# Mutations at the interface of a nanobody with a Klebsiella glycosyltransferase

The starting design was a 113-residue nanobody whose three complementarity-determining regions (CDRs) lay against a largely helical surface of a Klebsiella family 2 glycosyltransferase. All structures and outcomes described here were computed, and real binding may differ.

Target sequence: MSERSSSALVSVVIPVHDAAEYISDTLSSILSQSLQDIEVIIIDDNSADDTLKLLQSFAANDSRIRLLNNSQNIGAGASRNMGLKIASGEYIIFLDDDDYADANMLKRMYDHAALLQADVLICRCQSLDLQTHSYAPMPWS

Starting nanobody: DVQLVESGGGLVQPGGSLRLSCAASESSFSFYVMAWYRQGPGEQRELVAVIFTRGGTNYADSVKGRFTISRDNAKNMVYLLMSNLRPEDTAVYYCNRFPVGPWGQGTQVTVSS

Backbone model:
Amino acid sequence: MSERSSSALVSVVIPVHDAAEYISDTLSSILSQSLQDIEVIIIDDNSADDTLKLLQSFAANDSRIRLLNNSQNIGAGASRNMGLKIASGEYIIFLDDDDYADANMLKRMYDHAALLQADVLICRCQSLDLQTHSYAPMPWS
Amino acid sequence: DVQLVESGGGLVQPGGSLRLSCAASESSFSFYVMAWYRQGPGEQRELVAVIFTRGGTNYADSVKGRFTISRDNAKNMVYLLMSNLRPEDTAVYYCNRFPVGPWGQGTQVTVSS
Repeated sequence: MSERSSSALVSVVIPVHDAAEYISDTLSSILSQSLQDIEVIIIDDNSADDTLKLLQSFAANDSRIRLLNNSQNIGAGASRNMGLKIASGEYIIFLDDDDYADANMLKRMYDHAALLQADVLICRCQSLDLQTHSYAPMPWS
Repeated sequence: DVQLVESGGGLVQPGGSLRLSCAASESSFSFYVMAWYRQGPGEQRELVAVIFTRGGTNYADSVKGRFTISRDNAKNMVYLLMSNLRPEDTAVYYCNRFPVGPWGQGTQVTVSS
């Protein structure tokens, strides 16, 4: 019998379009988080550049990635809704395809949400307040 | 797939310097986040330095101020300039497409007193 659900603690949902020049920075920062029990849901919104090739390479090397590919560009909002519908994490966070996260961002957010007993943490962290609180050596945009 | 080949390791005295090189065989190299890791005798592999596609860098505390990571996208090269080396820097150094791979075969750096 199954001991428990295999759902992740946090679902990271990332809509992506024509982001070949920066998606590797964003995705590398998420995959290297101290909180490891995550799922990463990436929605490629019909990119025309090398984005999909890069995303496929990441997905081939990390089983936490769930990659969706739209047959036409439907926009970031609709793509986020697609990710939200399949997210199975205890908490969900949305990131943009050009965001950067310091190594402990997800851990801090998970711990904060658990302390508050929140059912859903939708941190529309454009701030990823981490731009103002982190020692990131370079801004990513 | 992509091949990574490290070079430039060797034997050096404490306080000395070395420059490690990593050659990549991938034409998409400019889109990769690249890193150096090291593994000392009987130790786990540890992250040393990262260089992002847009040039940002990050370093392990133990090497800050002494090591510099850099890249040359035209040559598909990543470098690690190691200065003021200490015996505890002795390790096999690996180049990696951060954070998931692939990995190079490594180059040995030995700092002997």

Residues are numbered sequentially along each chain, without an antibody numbering scheme. CDR1 and CDR2 met the target around Ser24 and Asp25, while CDR3 reached from the target's Ser28 to its Phe58 and Asn61. Each design carried mutations in the nanobody and was compared with the reference, the best design up to that point.

## Phe52Asp

Phe52, in CDR2, packed against the target's Asp25 and Tyr100. In the Phe52Asp variant, predicted recognition of the target was far poorer. No reliable binding mode emerged, perhaps because a negative charge had replaced an aromatic ring beside the acidic Asp25.

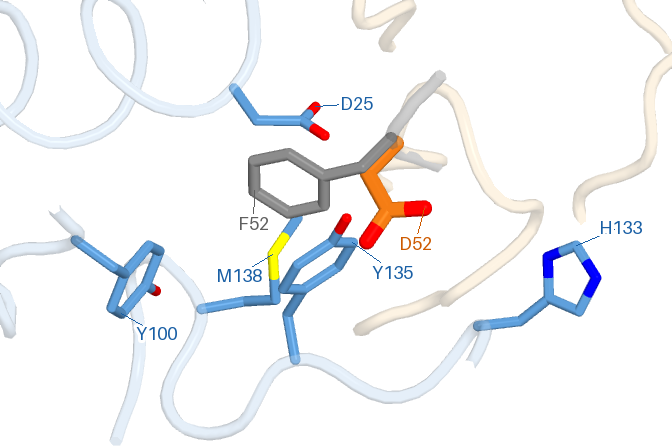
Phe52Asp near target Asp25, Tyr100 and Tyr135, with the old side chain in gray, the new one in orange and target residues in blue. Only one of the repeated predictions is pictured each time, with dashes for its possible hydrogen bonds; some don't hold up in repeat predictions, and the text doesn't count them.

## Phe31Asn and Phe98Val

Phe31 (CDR1) contacted the target's Ala20, Glu21, Asp50 and Leu54, and its backbone hydrogen-bonded to Ser24. Phe98 (CDR3) lay against target Ser28 and Ser32, with a backbone bond to the former. Our calculations indicated that Phe31Asn with Phe98Val was roughly neutral toward complex formation, and the reference was retained. The nanobody docked differently, with Asn31 disengaged and Val98 against target Phe58, so the new arrangement may have offset the losses.

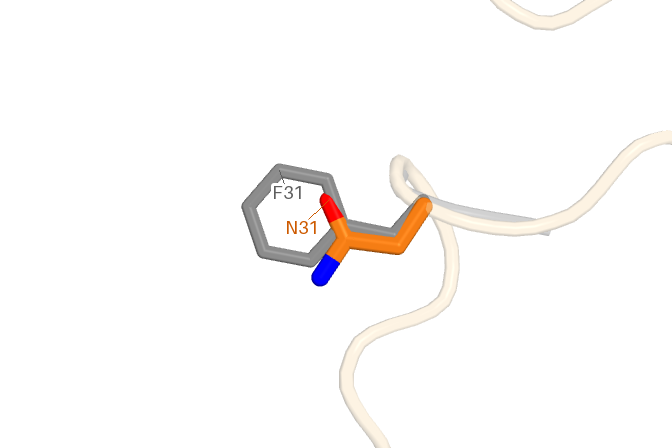
Phe31Asn, with the old binder overlaid on the new pose and no target residue near enough to draw.

## Val33Arg

Val33, in CDR1, rested on the target's helical Ser24, Asp25 and Ser28. In this model, Val33Arg appeared to leave the nanobody much worse at binding. The complex could not be placed with confidence; arginine was probably too long for this site, despite the nearby acid.

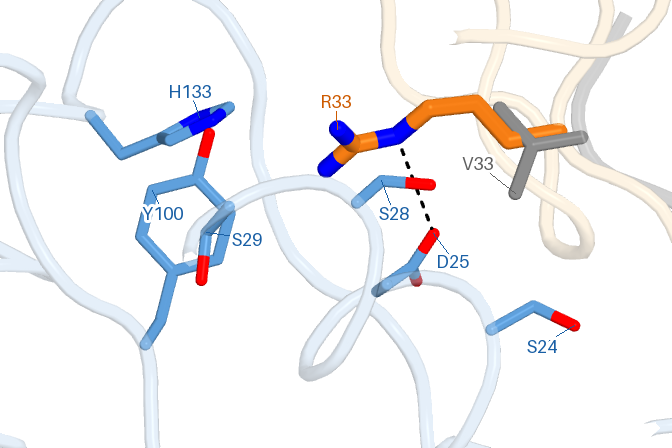
Val33Arg with target Ser24, Asp25, Ser28 and Ser29.

## Phe31Arg

The ring of Phe31 lay among the target's Ala20, Leu54 and the acidic Glu21 and Asp50. Predicted binding after Phe31Arg was stronger, and this design became the reference.

Arg31 itself held no persistent contact. Instead the nanobody shifted, bringing its Phe52 onto target Ser28 and Ser29 and its framework Leu47 onto Ser32. The hydrogen bonds from its Arg97 to Ser57 and Phe98 to Ser28 were lost, as was Pro99's packing on Ser28. The gain may have come from this repositioning or from general attraction to an acidic surface, as no salt bridge appeared.

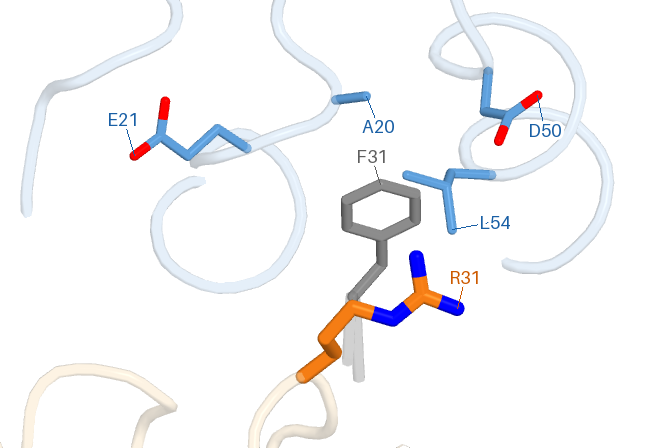
Phe31Arg with target Ala20, Glu21, Asp50 and Leu54.

## Ser28Ile and Gly55Ala

Neither the nanobody's Ser28 (CDR1) nor its Gly55 (CDR2) touched the target consistently. Judged against the reference, Ser28Ile with Gly55Ala conferred essentially no change in predicted binding, and neither was kept. In a different binding mode, Ile28 met target Lys53 and Leu54, and the Ala55 backbone bonded to Asp25. These contacts may simply have replaced others.

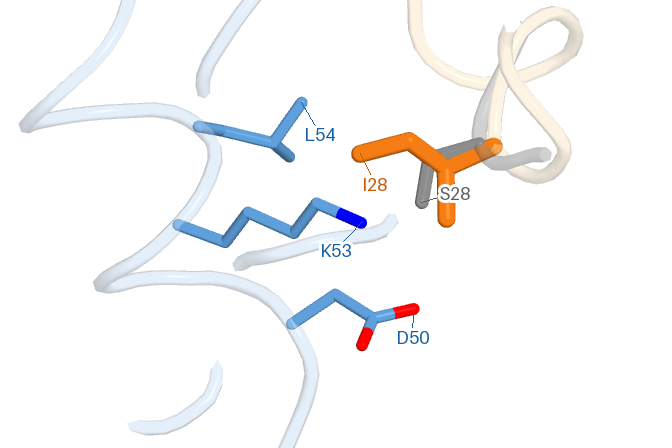
Ser28Ile with target Asp50, Lys53 and Leu54, the old binder overlaid on the new pose.

## Phe52Ile and Tyr59Arg

Phe52 now spanned the target's Asp25, Ser28, Ser29 and Tyr100, while Tyr59, also in CDR2, grazed Ala103. In the variant carrying Phe52Ile and Tyr59Arg, predicted recognition was poorer. Ile52 retained only Asp25 and Tyr100, and Arg59 had no lasting partner. The nanobody's Asn58 left target Asp102 to bond with Ser29 and Ser32. Reduced coverage at position 52 was a plausible cause, although the mutations were not separated.

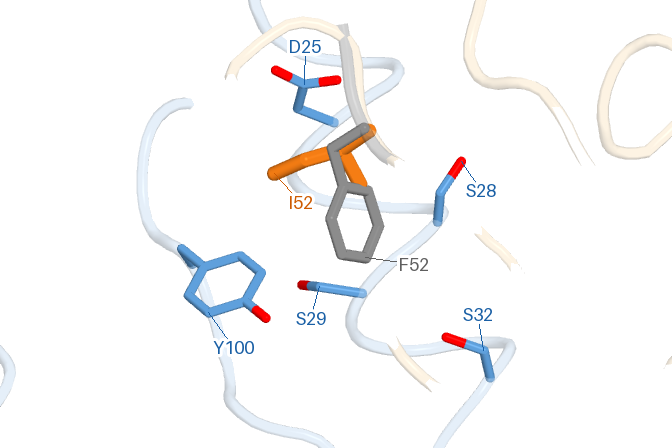
Phe52Ile with target Asp25, Ser28, Ser29 and Tyr100.

## Gly56Ser and Phe98Tyr

Gly56 (CDR2) lightly touched target Tyr100, and Phe98 packed against Ser28, Leu31 and Ser32. Our calculations indicated that Gly56Ser with Phe98Tyr disfavored complex formation. The nanobody adopted another orientation, in which Ser56 was disengaged and Tyr98 hydrogen-bonded to target Ser28 and Ser32 but lost Leu31. The added bonds apparently did not repay the rearrangement.

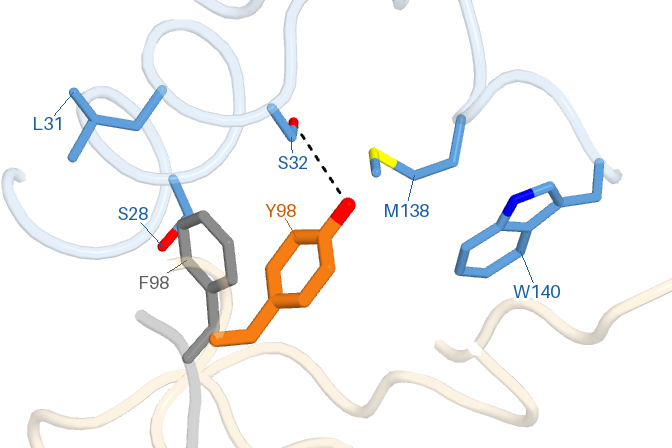
Phe98Tyr with target Ser28, Leu31 and Ser32.

## Gly55Ala and Pro99Val

Gly55 had no stable partner, and Pro99, in CDR3, rested on target Phe58. In this model, Gly55Ala with Pro99Val appeared to leave the nanobody better at binding. Both joined Phe31Arg in the new reference.

Ala55 packed against target Tyr100 and Tyr135 and made a backbone bond to Asp25, while Val99 touched Leu31 as well as Phe58. A shift brought the nanobody's Arg31 onto Ala20 and Leu54, with a backbone bond to Ser24. It also cost the packing of Leu47 on target Ser32, Phe52 on Ser29 and Thr53 on Asp25. Added nonpolar contact probably helped, but neither mutation could be credited individually.

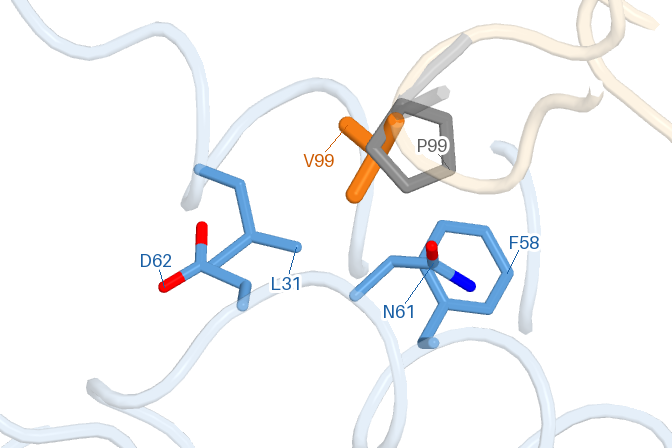
Pro99Val with target Leu31, Phe58, Asn61 and Asp62.

## Phe52Gly and Tyr59Val

Phe52 covered the target's Asp25, Ser28 and Tyr100, whereas Tyr59 only brushed Trp140. Computed binding after Phe52Gly and Tyr59Val was much weaker. Gly52 scarcely reached Asp25, and Val59 still brushed Trp140. As the nanobody moved, its Ala55 lost Asp25 and Tyr100, and its Val100 lost Ser57. Removal of the ring was the likelier cause, given that Phe52Asp alone had also fared badly.

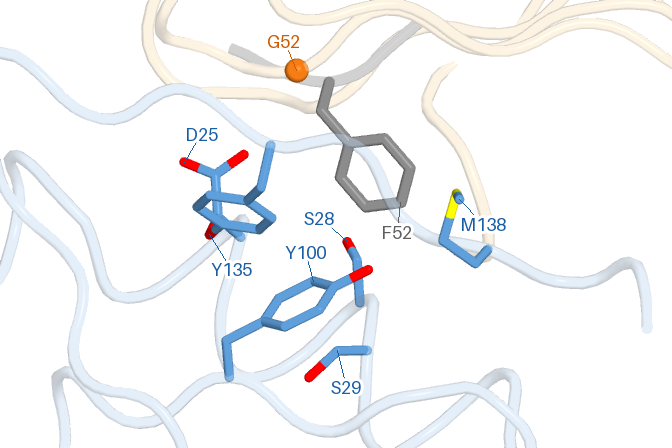
Phe52Gly with target Asp25, Ser28 and Tyr100.

## Gly56Val

Gly56 made marginal contact with Tyr135 in a target loop. Relative to the reference, Gly56Val conferred no clear change in predicted binding and was not kept. Val56 packed on Tyr135 and the nanobody's Thr53 regained packing on Asp25, but Ala55 lost Asp25 and Tyr100. Gains and losses seemed to cancel.

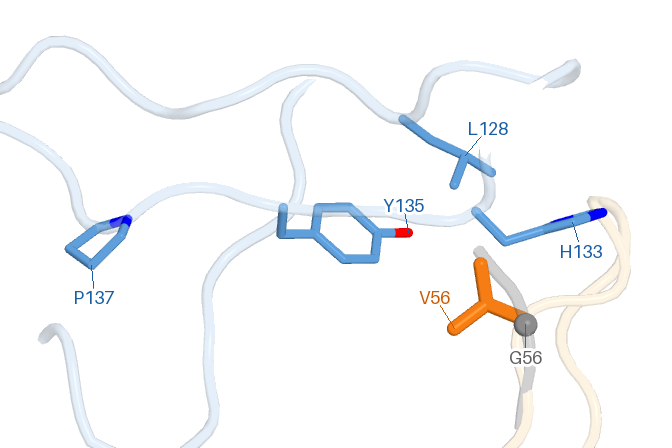
Gly56Val with target His133, Tyr135 and Pro137.

## Val33Ile and Tyr59Asn

Val33 still sat on target Ser24, Asp25 and Ser28, and Tyr59 just reached Trp140. In the variant with Val33Ile and Tyr59Asn, predicted recognition was far poorer. No dependable complex was obtained. Even one extra carbon at position 33 may have crowded the helix, although Asn59 could have contributed.

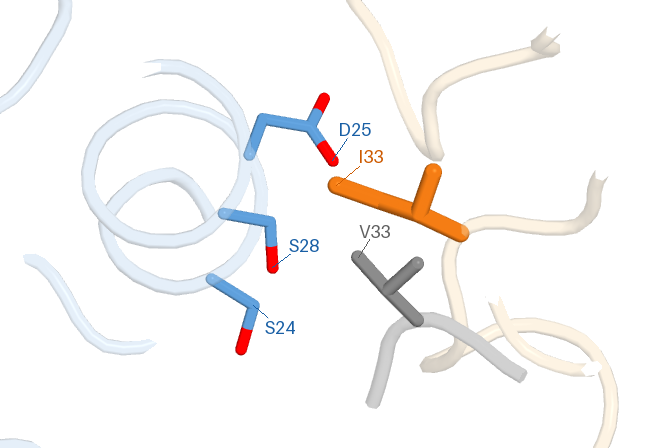
Val33Ile with target Ser24, Asp25 and Ser28.

## Arg54Gly and Val100Ser

Arg54 (CDR2) packed on target Tyr22, and the nanobody's Val100 (CDR3) on Ser57 and Phe58; their backbones bonded to Asp25 and Asn61, respectively. Our calculations indicated that Arg54Gly with Val100Ser strongly disfavored complex formation.

Gly54 kept its backbone bond but lost Tyr22, and Ser100 only grazed Asn61. The nanobody shifted, releasing Arg31 from the target, while its Phe52 gained Ser29 and its Asn58 gained Ala103. Lost packing against the target's aromatic rings probably mattered, though each mutation's share was unknown.

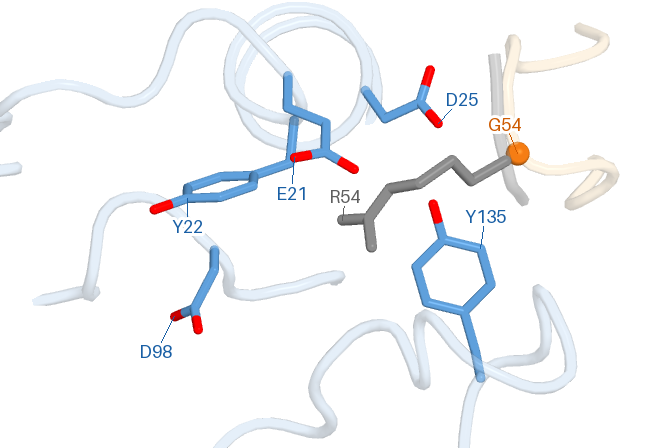
Arg54Gly with target Glu21, Tyr22 and Asp25.

## Val33Leu

Val33 occupied the helix face formed by target Ser24, Asp25 and Ser28. In this model, Val33Leu appeared to leave the nanobody far worse at binding. Its position on the target became uncertain. Because leucine is also nonpolar and no other mutation was present, size or shape seemed to be the constraint.

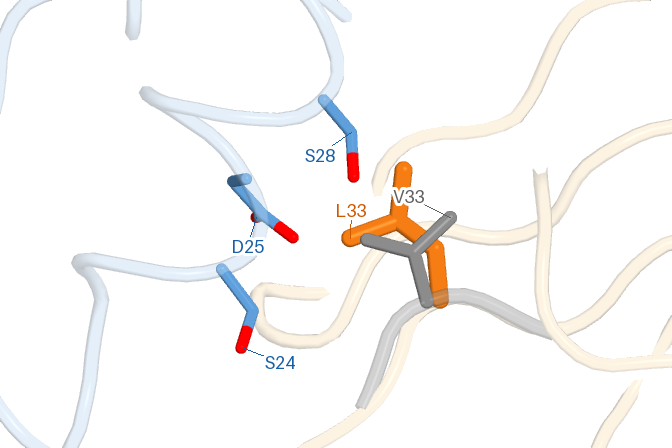
Val33Leu with target Ser24, Asp25 and Ser28.

## Gly56Thr

Gly56 lay at the fringe of target Tyr135. Predicted binding after Gly56Thr was about the same, and the reference stood. Thr56 grazed target Tyr100, and Thr53 packed on Asp25, while Ala55 lost Asp25 and Tyr100 and Arg31 lost Leu54. As with Gly56Val, the result suggested that these Ala55 contacts were dispensable.

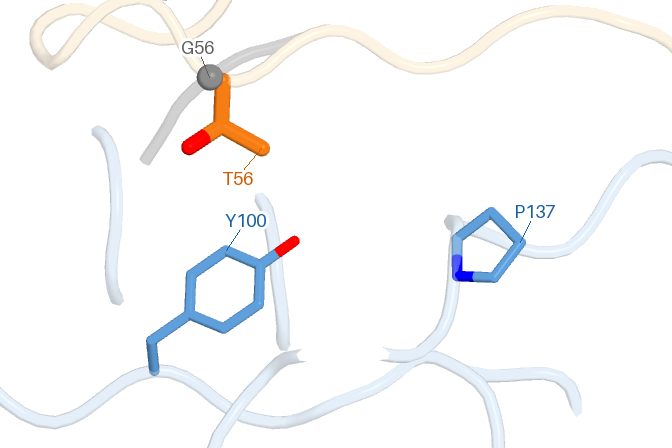
Gly56Thr with target Tyr100 and Pro137.

## Gly56Ala and Tyr59Pro

Gly56 and Tyr59 made only glancing contact with target Tyr135 and Trp140, respectively. Against the reference, Gly56Ala with Tyr59Pro conferred diminished predicted binding. Neither new residue engaged the target, and in a shifted pose Ala55 again lost Asp25 and Tyr100 while Thr53 packed on Asp25. That exchange had been tolerated before, so the contacts explained little; proline may have strained the backbone.

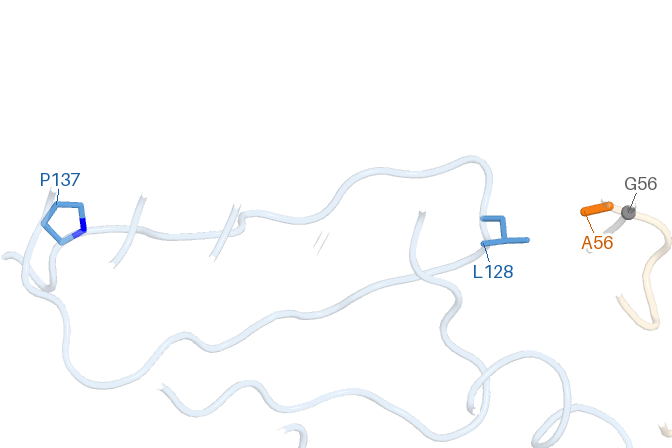
Gly56Ala with target Leu128 and Pro137.

## Thr53Asp

Thr53, in CDR2, hydrogen-bonded to target Asp25 through both backbone and side chain. In the Thr53Asp variant, predicted recognition was far poorer. No convincing pose remained, probably because a hydrogen-bond donor had given way to a carboxylate that repelled Asp25.

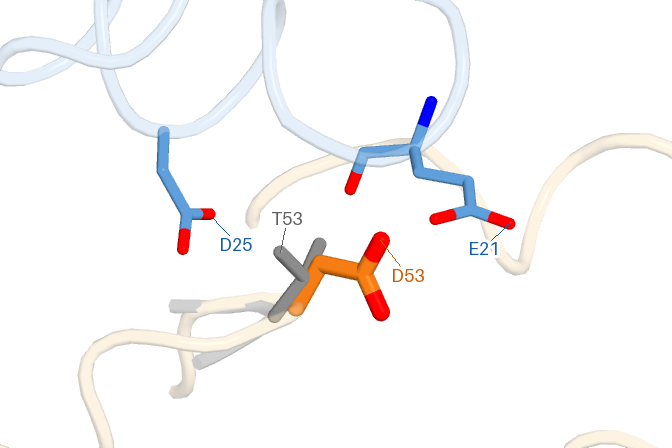
Thr53Asp with target Glu21 and Asp25.

## Val33Tyr and Thr53His

Val33 packed on target Ser24, Asp25 and Ser28, while Thr53 bonded to the same Asp25. Our calculations indicated that Val33Tyr with Thr53His heavily disfavored complex formation. The model settled on no trustworthy arrangement. Either ring could have crowded the helix, and the earlier designs suggested that enlarging position 33 might alone suffice.

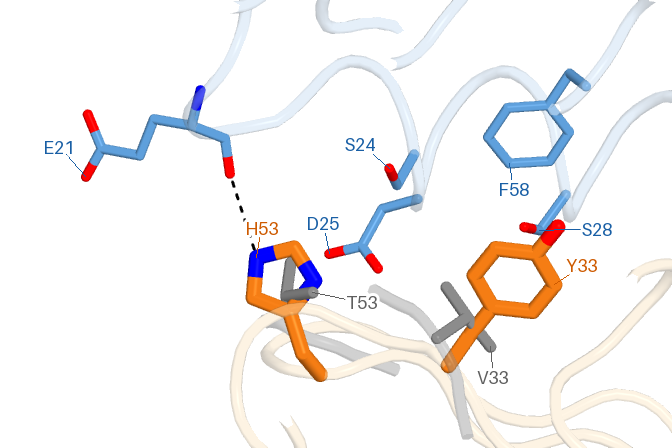
Val33Tyr and Thr53His with target Glu21, Ser24, Asp25 and Ser28.

## Tyr32Phe and Phe98Tyr

Tyr32 (CDR1) rested on target Leu54, and Phe98 on Ser28 and Ser32. In this model, Tyr32Phe with Phe98Tyr appeared to leave the nanobody worse at binding. Phe32 extended its contact to Ser57 and Phe58, but Tyr98 retained only Ser32. The nanobody's Val99 gained Ser28, while its Val100 lost Ser57 and the bond to Asn61. Disturbance of CDR3 was a possible cause, since both designs containing Tyr98 fell behind, though it was never tested alone.

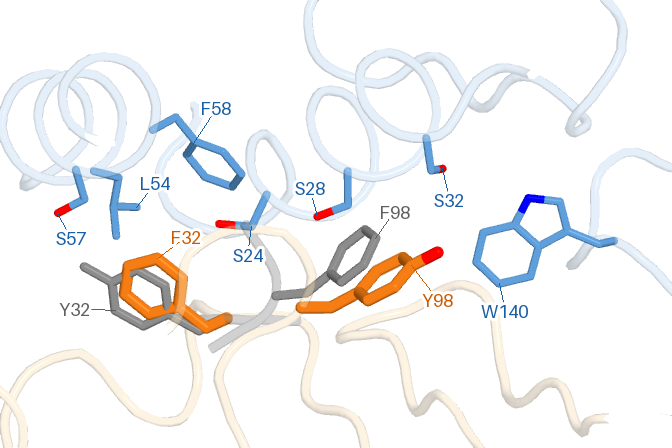
Tyr32Phe and Phe98Tyr with target Ser28, Ser32, Leu54, Ser57 and Phe58.

## The resulting nanobody

The best design combined Phe31Arg, Gly55Ala and Pro99Val. It was predicted to bind far better than the start, although its interface was modelled with only moderate confidence.

Final sequence: DVQLVESGGGLVQPGGSLRLSCAASESSFSRYVMAWYRQGPGEQRELVAVIFTRAGTNYADSVKGRFTISRDNAKNMVYLLMSNLRPEDTAVYYCNRFVVGPWGQGTQVTVSS

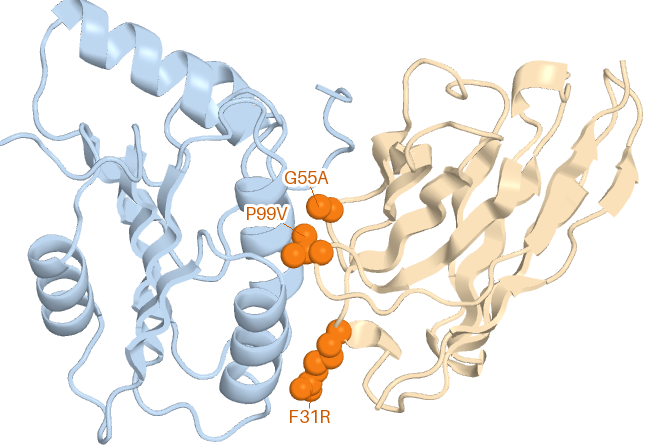
The whole final complex, with the target in pale blue, the nanobody in pale orange and side chains differing from the start as orange spheres.

## What the predictions favor at this site

The modelled interface centered on the target's Ser24, Asp25 and Ser28. Here the predictions favored a compact valine at nanobody position 33, a hydrogen-bonding threonine at 53, and a phenylalanine at 52 reaching across to target Tyr100. Backbone bonds from CDR2 further enclosed Asp25.

Around this center, they favored arginine over phenylalanine at nanobody position 31, and the pairing of Ala55 with Val99, which met target tyrosines and the Leu31–Phe58 patch, respectively. The nanobody's Arg54, Phe98 and Val100 appeared worth retaining, on evidence from paired mutations only. Position 56 accepted valine or threonine without benefit.

The predictions argued against larger side chains at 33, acidic residues at 52 or 53 beside target Asp25, and loss of the ring at 52. Designs with tyrosine at 98 or a replacement for Tyr59 also fared worse, though always alongside another mutation.